The starting design is a 72-residue minibinder that lays three helices against a sigma-70 family RNA polymerase sigma factor from Streptosporangiales.

Target sequence: MDTRSPEATRTEAERHVTALYQAHALSLARLALLMLGDSAAAQDVVQDAFLGLYRRWDKLADLGAAPAYLRSSVLNGCRTMLKQRSRVPFRAAEELLESAEAALIHTEEQRAVLAAVQRLPARQREALVLRYYLDMTEDQAAQAMGVSRGTVKSATSRAVAAVGRMLKEES

Starting binder sequence: SEELMRLLREAFEAAREGDPDEFKAWNRAMHEVLAEEQAEEGRRAARGYLRFARRVARKVRGEPPSPDDEAD

A model of the two together, with the target as the first chain:
């Protein structure tokens, strides 16, 4: 059925993946940076996701599914890196805000919240980010994390409580 | 940008060849291209993180969602 040359198929894949990169790479990098607190690690995860999409292009069931595939790939890459990590990056909150170009005004509370999120256990951090950064419902977050809705609810509640405790420690 | 397109093409070739040195050079070059767009993207990124921080802080304080926090 598909008798196109390998070169023509490769060129089609490159065109679409390039367009998706232009459309989504920066927002995915922002998500990855929030998860990892490390700009270099965030860029690596995003680029691995796009290379993975390129390598699996001929197996993608639906081009419209590519953005969700990329987001899942980035979140999976973040989970993998967090499992292998033994410590929180020293200035993770500052990395999130350094790229602000100092043009935006933020409060000390906002900085403290971002720092606290970076100290959360990985599951708690992911639940909070999916719910409050990406605006997912509990059901959507459960699907994205591969856990039950109850697990998302529990992880979110523990994350909020942990952030609250960390904010009191800084005062 | 045309520089981004060139770098992506090179990255695709390196991926096919399994060349780790070229993959690392691609990462560095992609970072430089993204930095070219950094001023506006940095502000957009910061607005998103600050909205997230505001929403989490309200939840910590037991406050209901605010339309102002949702508008960003």
């Amino acid at each position: 059925m598909d008798t196109r040359s390998p070169e023509a198929t490769r060129t089609e894949a490159e065109r679409h993946v390039t367009a998706l990169y232009q459309a989504h790479a920066l927002s995915l990098a922002r998500l990855a940076l929030l998860m990892l607190g490390d700009s270099a690690a965030a860029q690596d995860v995003v680029q691995d996701a796009f290379l993975g999409l390129y390598r699996r292009w001929d197996k993608l069931a639906d081009l419209g599914a590519a953005p969700a595939y990329l987001r899942s790939s980035v979140l999976n890459g973040c989970r993998t890196m967090l499992k292998q990590r033994s410590r929180v990056p020293f200035r993770a909150a500052e990395e999130l805000l350094e790229s602000a170009e100092a043009a935006l005004i933020h409060t000390e509370e906002q900085r403290a919240v971002l720092a606290a999120v970076q100290r959360l256990p990985a599951r708690q951090r992911e639940a909070l980010v999916l719910r409050y950064y990406l605006d997912m419902t509990e059901d959507q977050a459960a699907q994205a994390m591969g856990v039950s809705r109850g697990t998302v609810k529990s992880a979110t509640s523990r994350a909020v409580a942990a952030v609250g405790r960390m904010l009191k420690e800084e005062s | 940008s045309e520089e981004l397109m060139r770098l992506l093409r090179e990255a695709f070739e390196a991926a096919r060849e399994g060349d780790p040195d070229e993959f690392k050079a691609w990462n560095r070059a992609m970072h430089e291209v993204l930095a070219e767009e950094q001023a506006e993207e940095g502000r957009r990124a910061a607005r998103g993180y600050l909205r997230f921080a505001r929403r989490v802080a309200r939840k910590v304080r037991g406050e209901p969602p605010s339309p102002d926090d949702e508008a960003d």

The binder's first two helices cover the target's N-terminal region, around Y21, Q47 and Y54. Its third helix runs from target L26 and R30 across a largely hydrophobic surface that includes L114, L128 and Y132. All structures and binding effects described here are computed, not measured. Each step makes substitutions in the incumbent, the best binder so far.

Step 1. What follows from changing F to L at position 12 and M to A at position 30?

Result: The modelled interface improves, and this variant becomes the incumbent. In helix 1, leucine keeps the phenylalanine's contacts with target E14 and Y54 but not V17. In helix 2, alanine still meets target Y21, while binder L34 gains target Q22. Smaller side chains may let the helices settle more comfortably, though neither substitution can be credited alone.

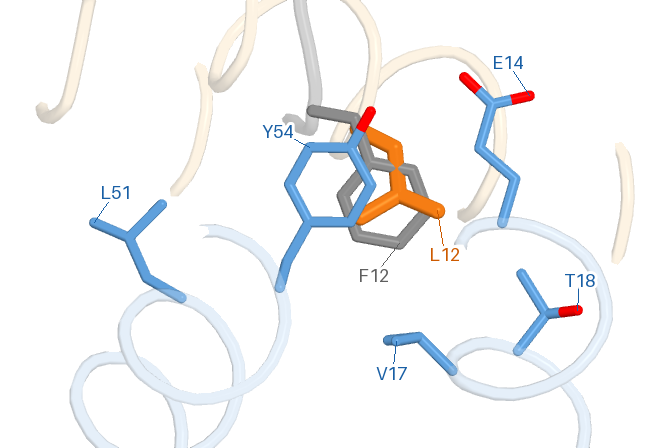
F to L at position 12, with the old side chain gray, the new one orange and target E14, V17, T18, L51 and Y54 blue. These views use one predicted model apiece and draw its polar contacts as dashes; only those that persist from model to model count as bonds in the text.

Step 2. How does A to V at position 30 fare?

Result: It is predicted to be harmful, so alanine stays. Both residues lie against target Y21, but with valine the backbone hydrogen bond between neighbouring binder H31 and that tyrosine disappears. Binder R44 also comes near the like-charged target R30. A beta-branched side chain may fit this close approach poorly.

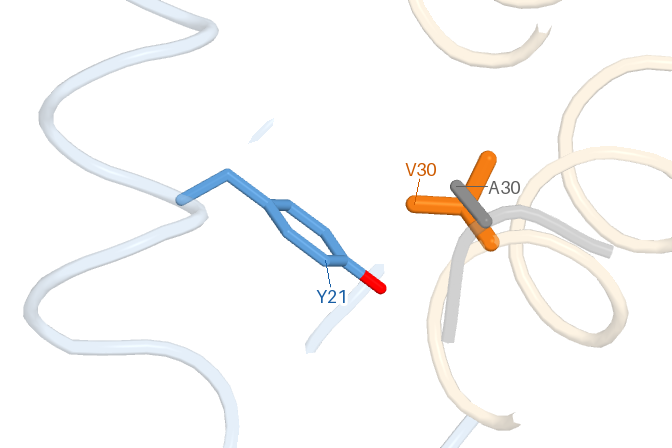
A to V at position 30, beside target Y21.

Step 3. What is the effect of L to F at position 8 together with H to F at position 31?

Result: The pair is predicted to be harmless but no advance, and is not kept. Binder F8 adds target V17 and F50 to the leucine's T18 and Y21. Binder F31 meets target L26, A29 and Q43, but the backbone hydrogen bond to Y21 goes. Gains and losses may cancel; wider contact need not mean a better design.

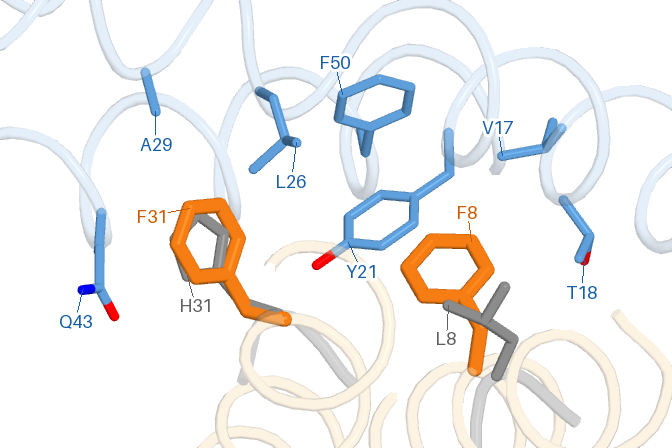
L to F at position 8 and H to F at position 31, among target V17, T18, Y21, L26, A29, Q43 and F50.

Step 4. In helix 3, what does A to W at position 46 do?

Result: The variant is a poorer predicted binder and is dropped. Alanine rests on target L104, whereas tryptophan reaches L96, E101, A102 and I105 instead. Binder L50 loses target H106, and binder H31 loses its bond to target Y21, suggesting that the large ring disturbs the fit elsewhere.

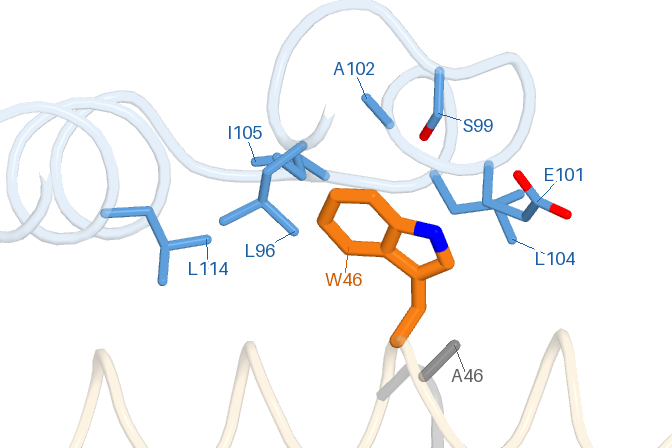
A to W at position 46, with target residues including L96, E101, A102, L104 and I105.

Step 5. What about A to L at position 45?

Result: This is predicted to be helpful and is carried forward. Alanine contacts target R30, while leucine extends from helix 3 to target L26 and S27. Binder Y49 also picks up target L114. The longer nonpolar side chain plausibly covers surface that alanine cannot reach.

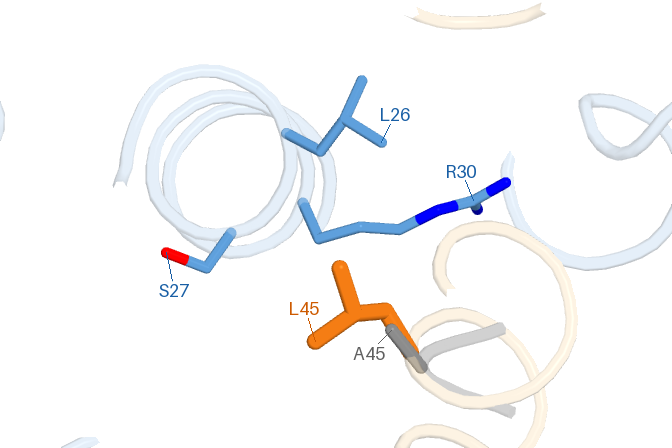
A to L at position 45, with target L26, S27 and R30.

Step 6. How does the design respond to L to K at position 12 and L to R at position 34?

Result: The modelled interface deteriorates sharply, and both leucines stay. Binder K12 retains target E14 and Y54 and forms a salt bridge with E14, but sits near the positive target R10. At position 34, in helix 2, arginine keeps target Q22 and gives up Y21 and L26. Binder L8 and H31 also lose their interactions with Y21. New salt bridges apparently cannot repay the lost packing, although the blame cannot be divided between the substitutions.

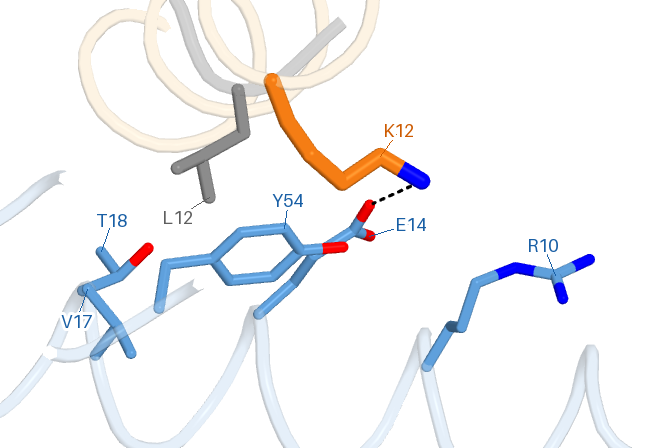
L to K at position 12, with target R10, E14, V17, T18 and Y54.

Step 7. What happens with R to M at position 55?

Result: Predicted binding is about the same, so the incumbent stands. This helix 3 arginine lies along target Y132, hydrogen-bonds to its backbone and pairs with target D135. Methionine preserves only the packing, which suggests that the polar links bring little net benefit, perhaps because water competes for them.

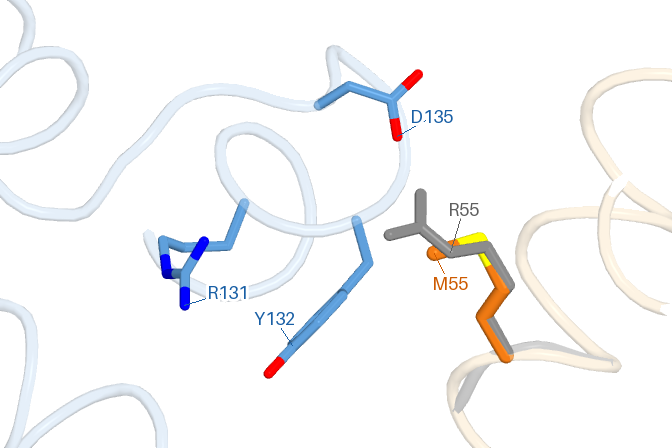
R to M at position 55, with target R131, Y132 and D135.

Step 8. How does G to N at position 48 compare?

Result: It is predicted to be harmless, without being adopted. Glycine and asparagine alike only graze target Y133, so this helix 3 position seems peripheral. Binder Y49 loses target L114 at no evident cost.

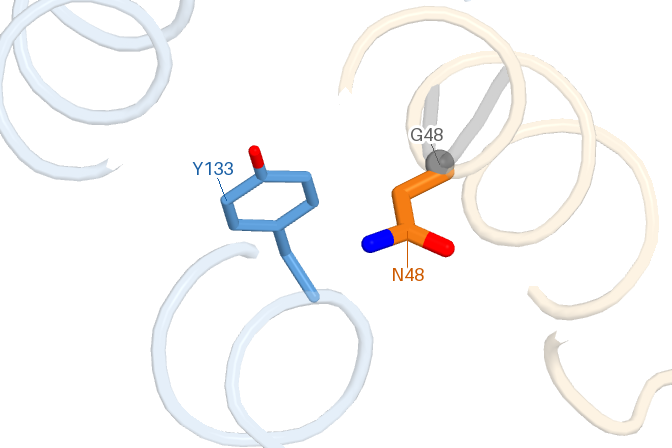
G to N at position 48, near target Y133.

Step 9. What comes of V to Y at position 60?

Result: The modelled interface holds level, and valine remains. Late in helix 3, valine contacts target V160, V163 and G164. Tyrosine trades V160 for L167 and hydrogen-bonds to target E109. Meanwhile binder R51 loses its salt bridge to target D135, and binder L34 leaves target Q22, which may offset the new bond.

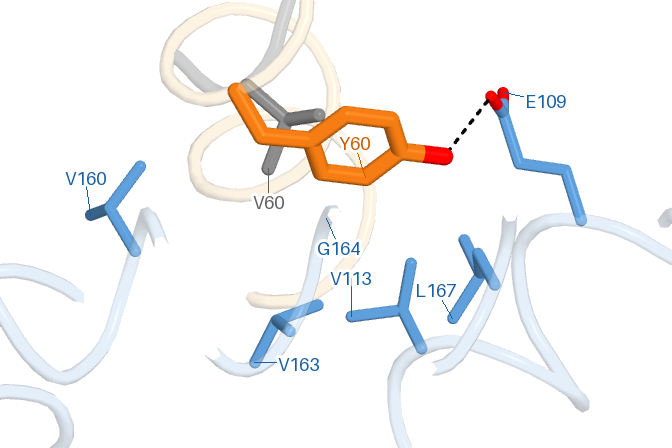
V to Y at position 60, with target E109, V113, V160, V163, G164 and L167.

Step 10. What does Y to L at position 49 do?

Result: It gives a poorer predicted binder and is set aside. From helix 3, tyrosine hydrogen-bonds to the backbone of target R30 and nestles among R30, L34, L96, L114 and Y133. Leucine keeps target L34, L96 and L114 but loses the rest. The site appears to reward the ring's reach, its hydroxyl or both.

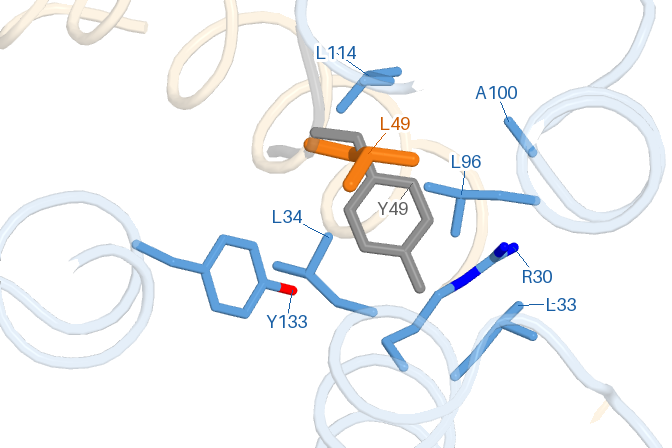
Y to L at position 49, with target residues including R30, L34, L96, L114 and Y133.

Step 11. What follows from L to E at position 4 and V to E at position 56?

Result: The variant is a far poorer predicted binder, with no reliable placement on the target, and is discarded. In the incumbent, L4 in helix 1 touches target Q22, and V56 in helix 3 sits against target V113 and L128. Burying a carboxylate between those nonpolar residues is a likely penalty, but the new contacts are unknown and position 4 may contribute.

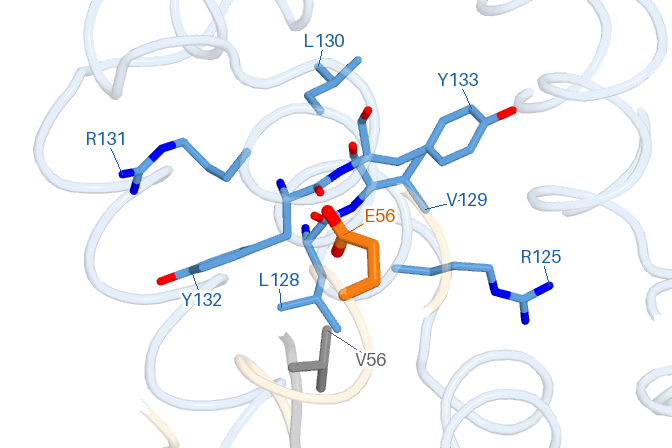
V to E at position 56, with the variant laid onto the incumbent's pose near target residues including L128, V129 and Y132.

Step 12. How do L to Q at position 4 and R to A at position 43 fare?

Result: Together they are predicted to be harmful, and neither is kept. Glutamine loses the leucine's contact with target Q22 and finds no lasting replacement. Position 43, in helix 3, only skims target E101 with either residue. The contacts point toward position 4, though an effect of removing the arginine cannot be excluded.

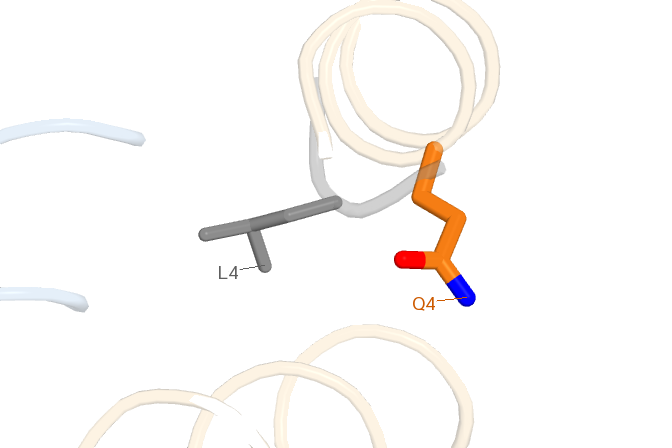
L to Q at position 4, with the old binder laid onto the new pose and no target residue near enough to draw.

Step 13. What is the effect of N to M at position 27?

Result: The variant is a better predicted binder and becomes the incumbent. Asparagine in helix 2 contacts target Q47; methionine keeps it and also reaches target Y21 and F50. A flexible, sulfur-containing side chain suits aromatic neighbours, which probably explains the gain. Elsewhere, binder K24 acquires a salt bridge with target D48, while binder L34 loses target Q22.

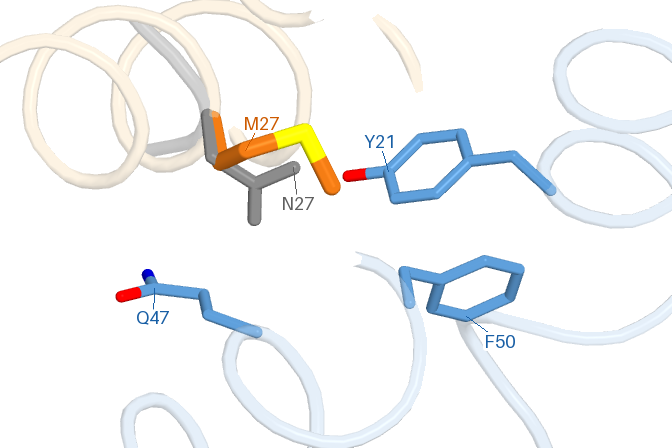
N to M at position 27, with target Y21, Q47 and F50.

Step 14. What happens with L to F at position 12 and R to N at position 54?

Result: Predicted binding is essentially unchanged, so the incumbent stays. Here both residues at position 12 contact target E14, V17 and Y54. In helix 3, N54 hydrogen-bonds to target Q110, which arginine only brushes, but binder F23 and A57 lose target Q47 and E109 respectively. Position 12 seems to accept either hydrophobic residue, unless the substitutions mask each other.

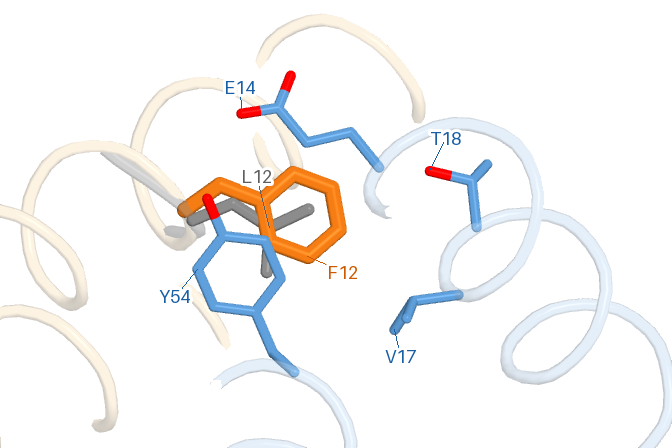
L to F at position 12, with target E14, V17, T18 and Y54.

Step 15. How does M to Q at position 5 compare?

Result: It is predicted to be harmless, with no gain to carry forward. Methionine in helix 1 rests on target T18, whereas glutamine makes only glancing contact with E14 and T18. Binder L4 gains target Y21, which may compensate, or the methionine contact may simply matter little.

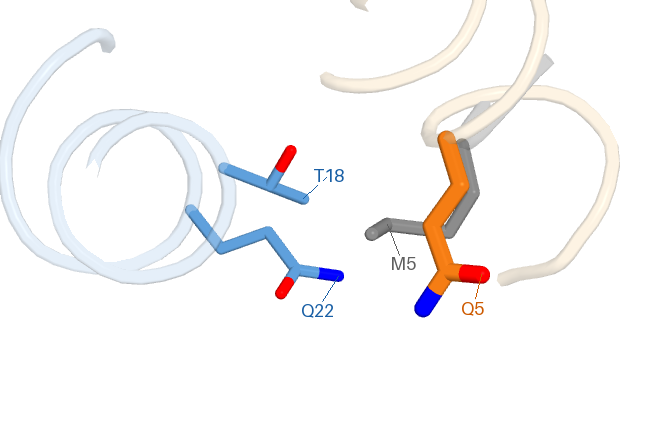
M to Q at position 5, with target T18 and Q22.

The best design overall is that of step 13, a far better predicted binder than the start, with a confidently modelled interface. It carries F to L at position 12, N to M at position 27, M to A at position 30 and A to L at position 45.

Final binder sequence: SEELMRLLREALEAAREGDPDEFKAWMRAAHEVLAEEQAEEGRRLARGYLRFARRVARKVRGEPPSPDDEAD

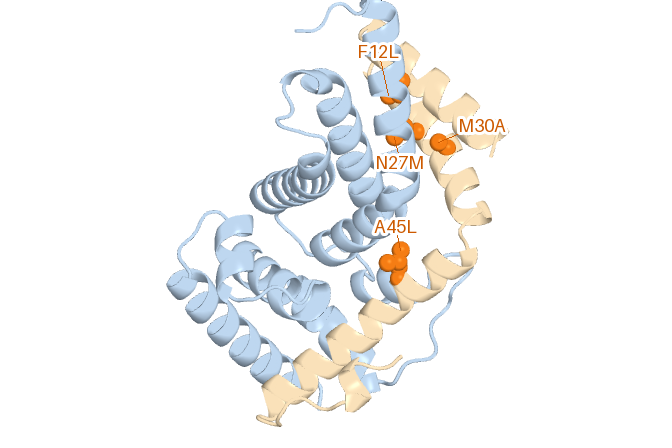
The whole final complex, with the target pale blue, the binder pale orange and side chains that differ from the start as orange spheres.

On helices 1 and 2, the predictions favor a nonpolar face around target Y21: methionine at binder position 27, a small alanine at 30, and leucines at 8 and 34. Paired substitutions also support keeping positions 4 and 12 hydrophobic.

On helix 3, they favor leucine at 45 against target L26, a small residue at 46, and tyrosine at 49 reaching the backbone of target R30. Binder F52, A53 and V56 cover the hydrophobic surface around target V113, L114 and L128, although the case for F52 and A53 rests on contacts alone. Binder positions 5, 48, 55 and 60 tolerate the alternatives tried.

The predictions argue against valine at 30, great bulk at 46 and trimming the tyrosine at 49. Above all, they disfavor replacing hydrophobic interface residues with charged ones, as in the pairs at positions 12 and 34 and at 4 and 56.